The target is the phosphoenolpyruvate-dependent sugar phosphotransferase system, EIIA 2, from Lactobacillaceae; the sequence used may be one domain of it.

Target sequence: MTTIDYKNMIQKDCIFLNLKVADRHELFEQVGEKLKRIGYVKDTYVDALNEREAEFPTGLMTKYLPISLPHVDSVNVNRAFIAVVKNDKPIHMLQMGSNEDMQCEYFFFLGITDSSHQVILLQKFMQLLRDKSFVDRLICINNVDDMFEFMQEKFN

Starting nanobody, the first template, with both chains numbered sequentially: QVQLVESGGGLVQAGGSLRLSCAASGSDSPFNAMGWYRQAPGKQREVVATSNIRRITDYADSVKGRFTISRDNDKNTVDLQMNNLKPEDTADYYCRAAKLGEGFQALRYWGQGTQVTVSS

Modelled complex:
């Protein structure tokens, strides 16, 4: 039986609400450097992100908010996490499955240490994003403390 | 069984061109992505170019403007046109194909490689 410890995966030092990147490669480089600096990911992480996203895009064009869920094989990750990332402007991404173009300014980077958690995490995000009230609250949050408490509330 | 067969490698002078080809067999459906990787002696394998099922491409910075990846989804083939070759492009080149398996796990398949040598 697989149980995800969302309380431990959601941490303040993994919330980055003020990024200013122009494209996906800059996004992955900057977020990856931040996560590496705090010990969550290995030196291979950014290359793995670029590789995996190019092969299997993670964008979701949901009813209320487009997002992306960048993630990589567990060998590139030291500690499980959900990193909440907001860029100042939408950037180009590709949709999961269809590979159609989309624009996205919210990203949830998933640090997966147990491969059995991947489907469960993806399903959880799809469920939450179908809820208009979740999206409406999410997009109004502009500081780390409020985002941390909101994410803890919604995942636990 | 999925099999990938590369061809087109060889020896070429700097400034020259080569075209690599890769044919995939043993899959009932197109791959989510196909691409080319390379490994120079003493270095880690690195991505060169990737083409997804919609032929949207991604290139390593070191090859942009010189290399062109192209994909035929009906034939499950991927080619790499390499122009203005430099000695630093010398490497074993590997074809790679990828698709999602059960539980959204990545399934990745490699060819045996084809050697490219660029002399000065």

The structures and the changes in binding described here are all computed by a model; none of them has been measured.

The first step makes a single edit in CDR3, A98M. It is predicted to be strongly damaging, and the template stays as it is. In the template, A98 is a small side chain resting against E55 and F56 of the target. With M98 the model no longer settles on a reliable pose, so no new contacts can be read. A likely reason is size: methionine is much bulkier than alanine, and this spot may have little room to spare.

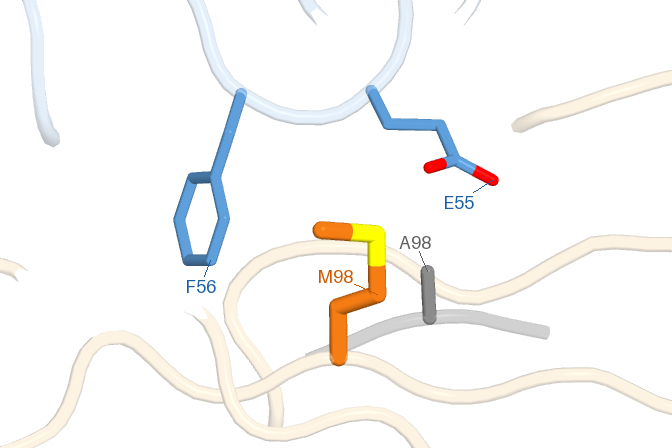
Close-up of the A98M edit, with the old side chain in gray, the new one in orange and target residues E55 and F56 in blue. Each close-up shows one of several predicted models, with close polar atoms joined by dashes; the text follows the consensus of the predictions, so the two can differ.

The second step pairs I56L in CDR2 with R96V in CDR3. Predicted affinity is far lower, and neither edit is kept. I56 lies against target residue L94, while R96 forms salt bridges with E51 and E55. The variant has no dependable pose, and the two effects cannot be separated. The swap at 96 is the more drastic chemically, since valine has no charge with which to answer the two acids, and this may account for much of the loss.

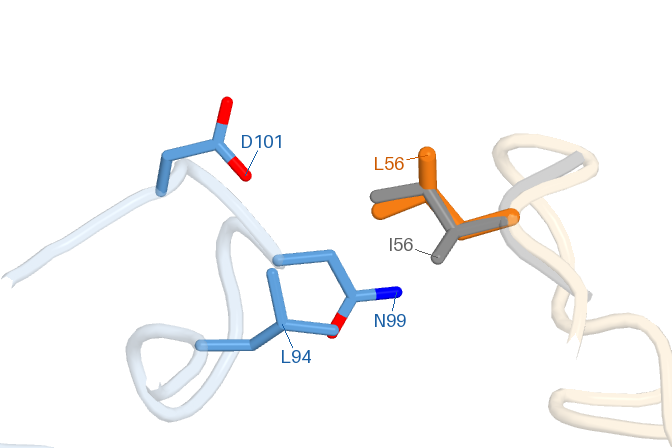
Close-up of the I56L edit, with target residues L94, N99 and D101.

Next come L100E and Q105K, both in CDR3. Together they are predicted to be severely damaging, so the template is unchanged. L100 sits against F56 of the target, whereas Q105 has no lasting contact with it. The model again fails to place the variant with confidence. Exchanging a greasy leucine for a charged glutamate plausibly costs the nonpolar contact with F56, but the share due to Q105K is unknown.

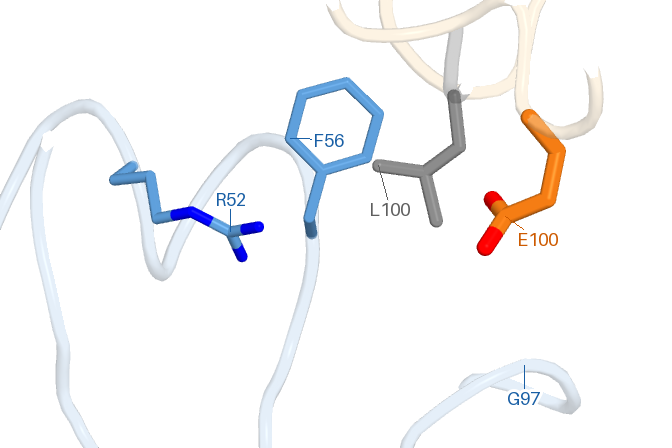
Close-up of the L100E edit, laid onto the earlier design's pose, with target residues R52, F56 and G97.

The fourth step combines I53K in CDR2 with K99R in CDR3. Predicted affinity is higher, and both edits enter the template. I53 only grazes N99 of the target. K53 lies firmly against N99 and its side chain hydrogen-bonds to the backbone of G97, something isoleucine cannot do. R99, like K99 before it, makes only slight contact with F56. Elsewhere, N52 loses its hydrogen bond to N99, and R96 no longer rests on E51. The new bond from K53 is the clearest candidate for the gain, although the pairing leaves the credit unproven.

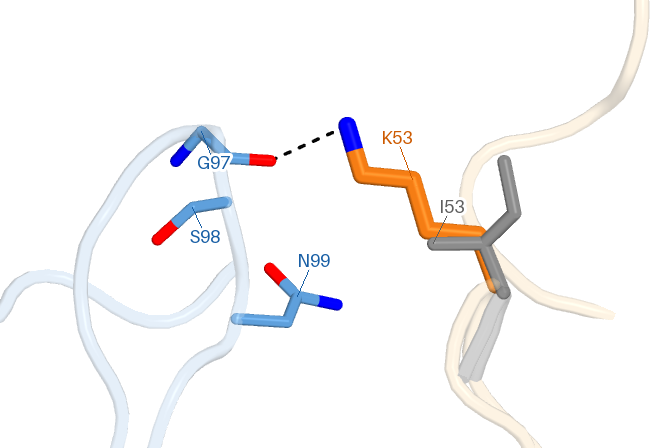
Close-up of the I53K edit, with target residues G97, S98 and N99.

R54A in CDR2 and R108H in CDR3 are then tried together. The pair is predicted to be highly damaging, and the template keeps both arginines. In the template, R54 lies along N99 and E100 and its side chain hydrogen-bonds to the backbone of N99, while R108 forms salt bridges with E55 and D73 of the target. No trustworthy pose emerges for the variant. Alanine is too short and nonpolar to replace the first set of contacts, and histidine is smaller and usually less charged than arginine, so either edit could contribute to the loss.

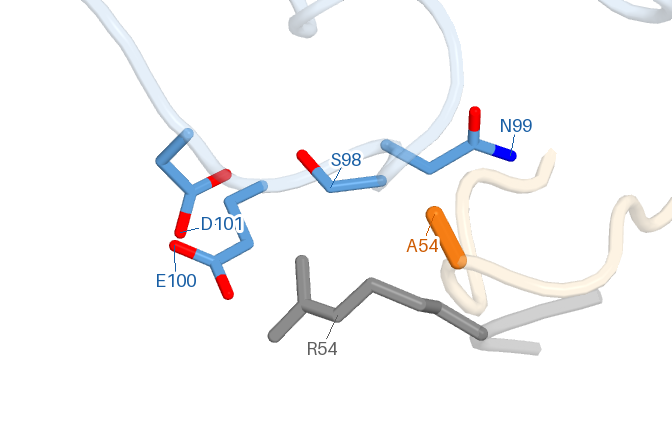
Close-up of the R54A edit, laid onto the earlier design's pose, with target residues S98, N99, E100 and D101.

The following step is a single edit in CDR1, N32D. It is predicted to be advantageous, and D32 joins the template. Before and after, residue 32 rests against F56 of the target, and no other contact is seen to change. Asparagine and aspartate are nearly the same size, so what differs is the negative charge. The contacts do not show how that charge helps.

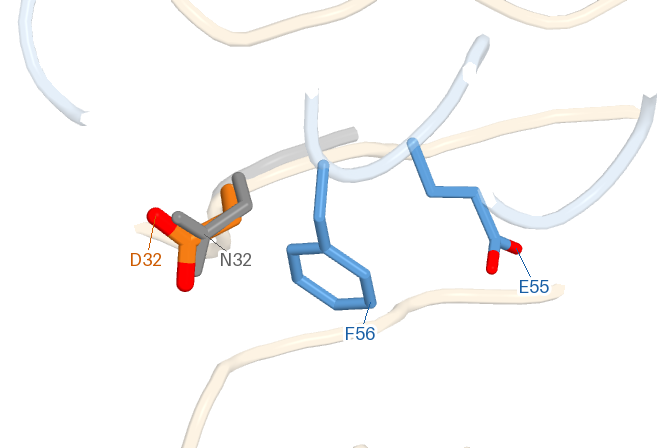
Close-up of the N32D edit, with target residues E55 and F56.

In CDR3, Q105I and A106P are introduced together. Predicted affinity is lower, and the template is retained. Q105 has only a marginal contact with S115 of the target, which I105 gives up. Residue 106 stays against F56 as either alanine or proline. K53 picks up a contact with S98, but the backbone of F104 loses a hydrogen bond to R52. Proline restricts the backbone, which may have disturbed that neighboring bond, though Q105I could also be involved.

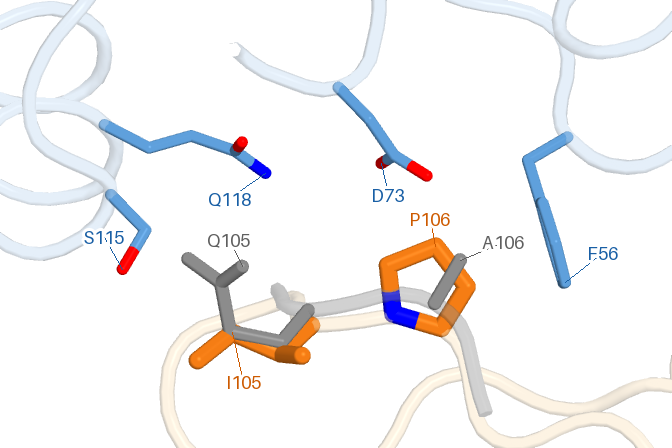
Close-up of the A106P and Q105I edits, with target residues F56, D73, S115 and Q118.

The eighth step pairs D58E in CDR2 with R99T in CDR3. The combination is predicted to be tolerated, with affinity essentially unchanged, and the template is not replaced. D58 forms a salt bridge with R24, hydrogen-bonds to H25 and lies against A54, all on the target. E58 keeps the salt bridge and the contact with A54 but not the bond to H25. T99 touches F56 as lightly as R99 does, and T50 loses its contact with A54. Glutamate carries the same charge as aspartate, which fits the survival of the salt bridge.

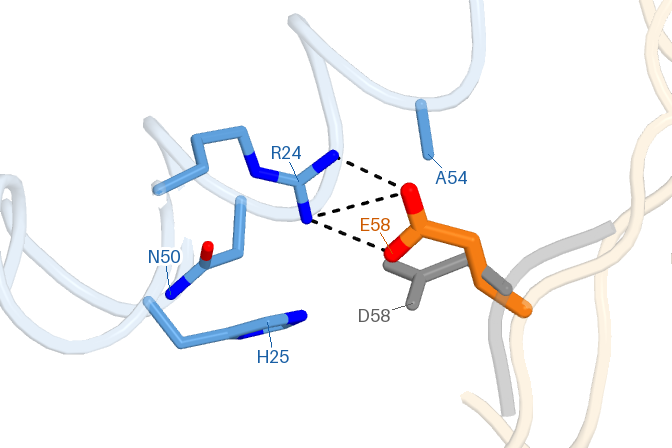
Close-up of the D58E edit, with target residues R24, H25, N50 and A54.

D32L and A33D, neighbors in CDR1, form the next pair. They are predicted to be very damaging, and the template is left alone. D32 rests on F56, and A33 sits against E55 of the target. The model cannot give the variant a convincing pose. An aspartate at 33 would bring a negative charge toward the acidic E55, so repulsion is a reasonable suspicion. The simultaneous loss of D32 means that A33D cannot be blamed alone.

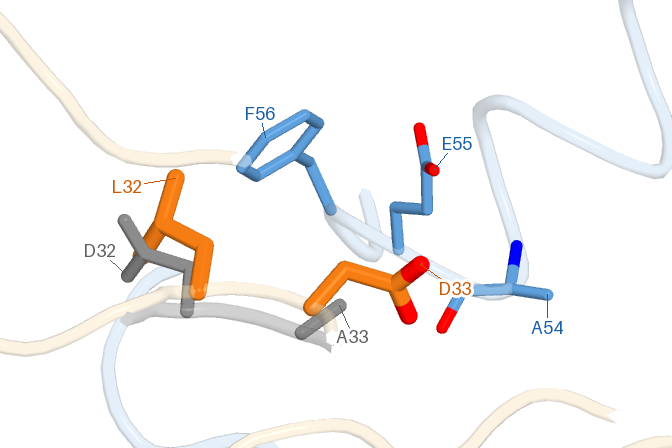
Close-up of the D32L and A33D edits, laid onto the earlier design's pose, with target residues A54, E55 and F56.

R99T is now tested by itself. Predicted affinity is lower, and R99 remains in the template. The direct contact hardly explains this, because arginine and threonine both make only slight contact with F56. The differences lie elsewhere: K53 no longer rests on N99, and the F104 backbone loses its hydrogen bond to R52. Set beside the D58E/R99T pair, which left affinity about the same, this result suggests that D58E offsets the cost of R99T.

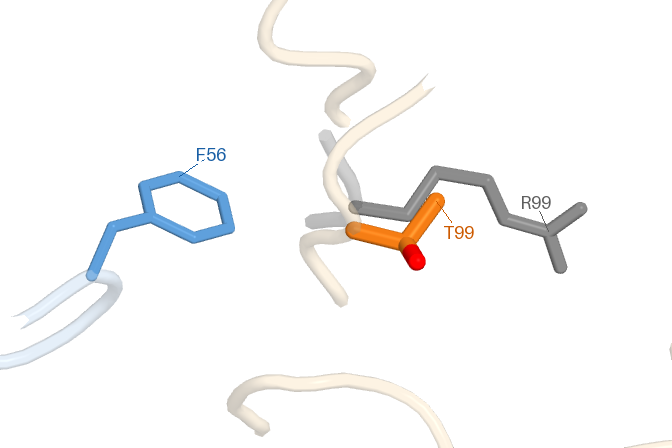
Close-up of the R99T edit, with target residue F56.

D58E returns, this time with L100M in CDR3. Predicted affinity is higher, and E58 and M100 both enter the template. As before, E58 holds its salt bridge with R24 and its contact with A54 while giving up the hydrogen bond to H25. M100 stays against F56, as L100 did. K53 gains a contact with S98, and R108 comes close to the like-charged R52. Methionine, also nonpolar, preserves the character of the contact with F56, but the improvement belongs to the pair.

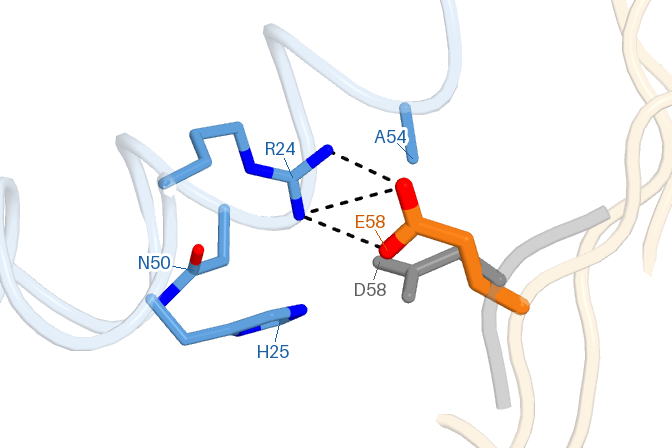
Close-up of the D58E edit, with target residues R24, H25, N50 and A54.

The next step is K53Q alone, in CDR2. It is predicted to be severely damaging, so K53 stays. The lysine hydrogen-bonds through its side chain to the backbone of G97 and rests on S98 and N99. Q53 keeps no lasting contact with the target, and a regained hydrogen bond between N52 and N99 does not make up for it. Glutamine is polar but shorter than lysine and uncharged, so it probably cannot reach the same partners.

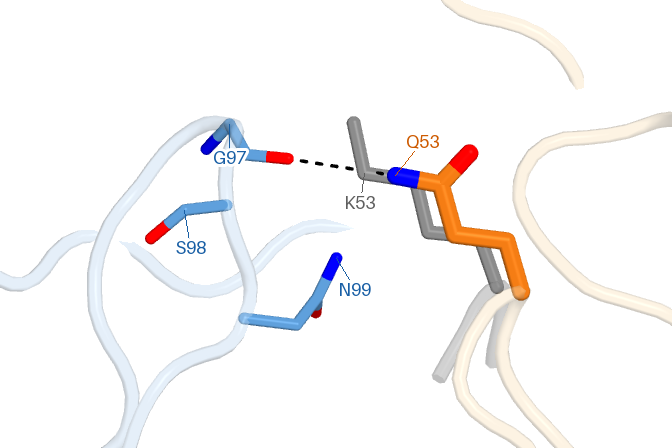
Close-up of the K53Q edit, with target residues G97, S98 and N99.

F31L in CDR1 and F104W in CDR3 are tried together. Predicted affinity is far lower, and the template does not change. Residue 31 has no steady contact with the target in either form. W104 reproduces the contacts of F104: a hydrogen bond from its backbone to Q118, and packing against V119 and L122. The visible loss is at K53, which leaves S98 and N99. Tryptophan's larger ring system may fit less well at 104, but the contacts do not establish this, and F31L remains a possible contributor.

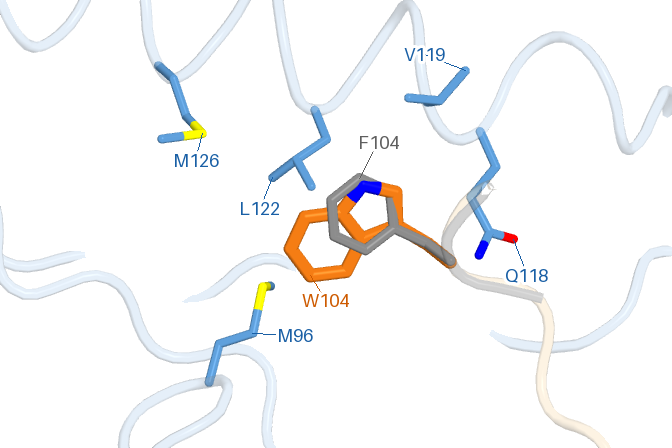
Close-up of the F104W edit, with target residues M96, Q118, V119, L122 and M126.

T50S in CDR2 comes with R108G in CDR3. The pair is predicted to be heavily damaging, and neither edit is carried forward. T50 rests on A54, while S50 makes only light contact with A54 and E55. R108 has salt bridges with E55 and D73, despite its closeness to R52; G108 has no steady contact at all. The whole pose shifts. R45 gains a salt bridge with E51 and N52 gains hydrogen bonds to N99 and the backbone of E55, but K53 loses all its contacts. Glycine has no side chain with which to answer the acids, a likely part of the cost.

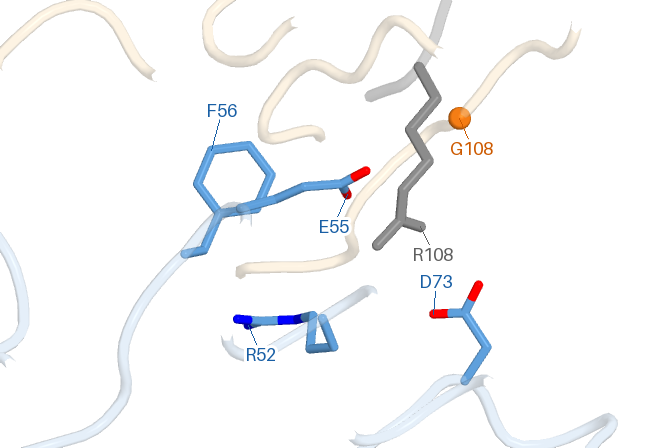
Close-up of the R108G edit, with target residues R52, E55, F56 and D73.

N52K in CDR2 and F104Y in CDR3 are also paired. They are predicted to be strongly damaging, and the template stands. N52 has only light contact with A54, L94 and N99 of the target, whereas F104 has its backbone bond to Q118 and its packing against V119 and L122. The variant yields no pose worth interpreting. Tyrosine adds a polar hydroxyl to a ring that sits among nonpolar side chains, which may be unfavorable, but N52K could be equally responsible.

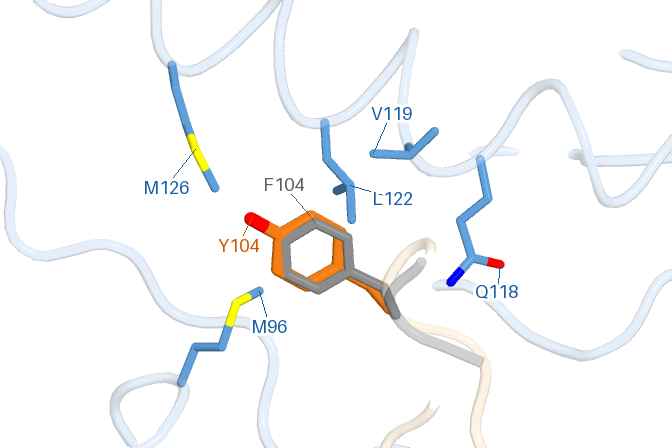
Close-up of the F104Y edit, with target residues M96, Q118, V119, L122 and M126.

The best design overall is therefore the template carrying N32D/I53K/D58E/K99R/L100M. Its predicted affinity is far higher than that of the starting nanobody, and the model is confident of its interface.

Final sequence: QVQLVESGGGLVQAGGSLRLSCAASGSDSPFDAMGWYRQAPGKQREVVATSNKRRITEYADSVKGRFTISRDNDKNTVDLQMNNLKPEDTADYYCRAARMGEGFQALRYWGQGTQVTVSS

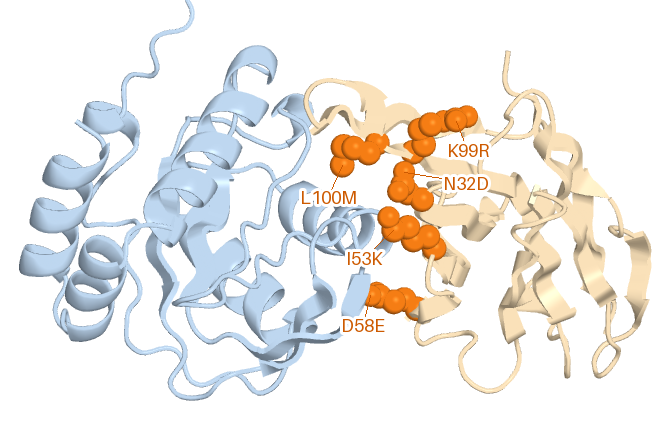
The whole final complex, with the target in pale blue, the binder in pale orange and the side chains that differ from the start shown as orange spheres.

Taken together, the predictions favor a binder that answers this target's mixture of charged, polar and nonpolar patches. At 53 they favor a long, positively charged lysine that reaches G97, S98 and N99; the loss with K53Q alone is the clearest evidence. At 58 an acid suits R24, and glutamate serves at least as well as aspartate in the pairs tried. Arginines at 96 and 108 face the acids E51, E55 and D73, and R54 binds along N99 and E100. Replacing any of these three coincides with a large predicted loss, though always alongside another edit.

Around F56, position 100 appears to want a nonpolar side chain such as methionine or leucine, while position 98 favors small alanine over methionine. Aspartate is favored over asparagine at 32, and arginine over threonine at 99, for reasons the contacts leave open. Phenylalanine remains the best choice seen at 104, where it meets V119 and L122, although tryptophan and tyrosine were each tried only in company. The predictions advise against bulk at 98 and shortening K53. More tentatively, they caution against an acid at 33 or 100 and against giving up the arginines that face the target's acids.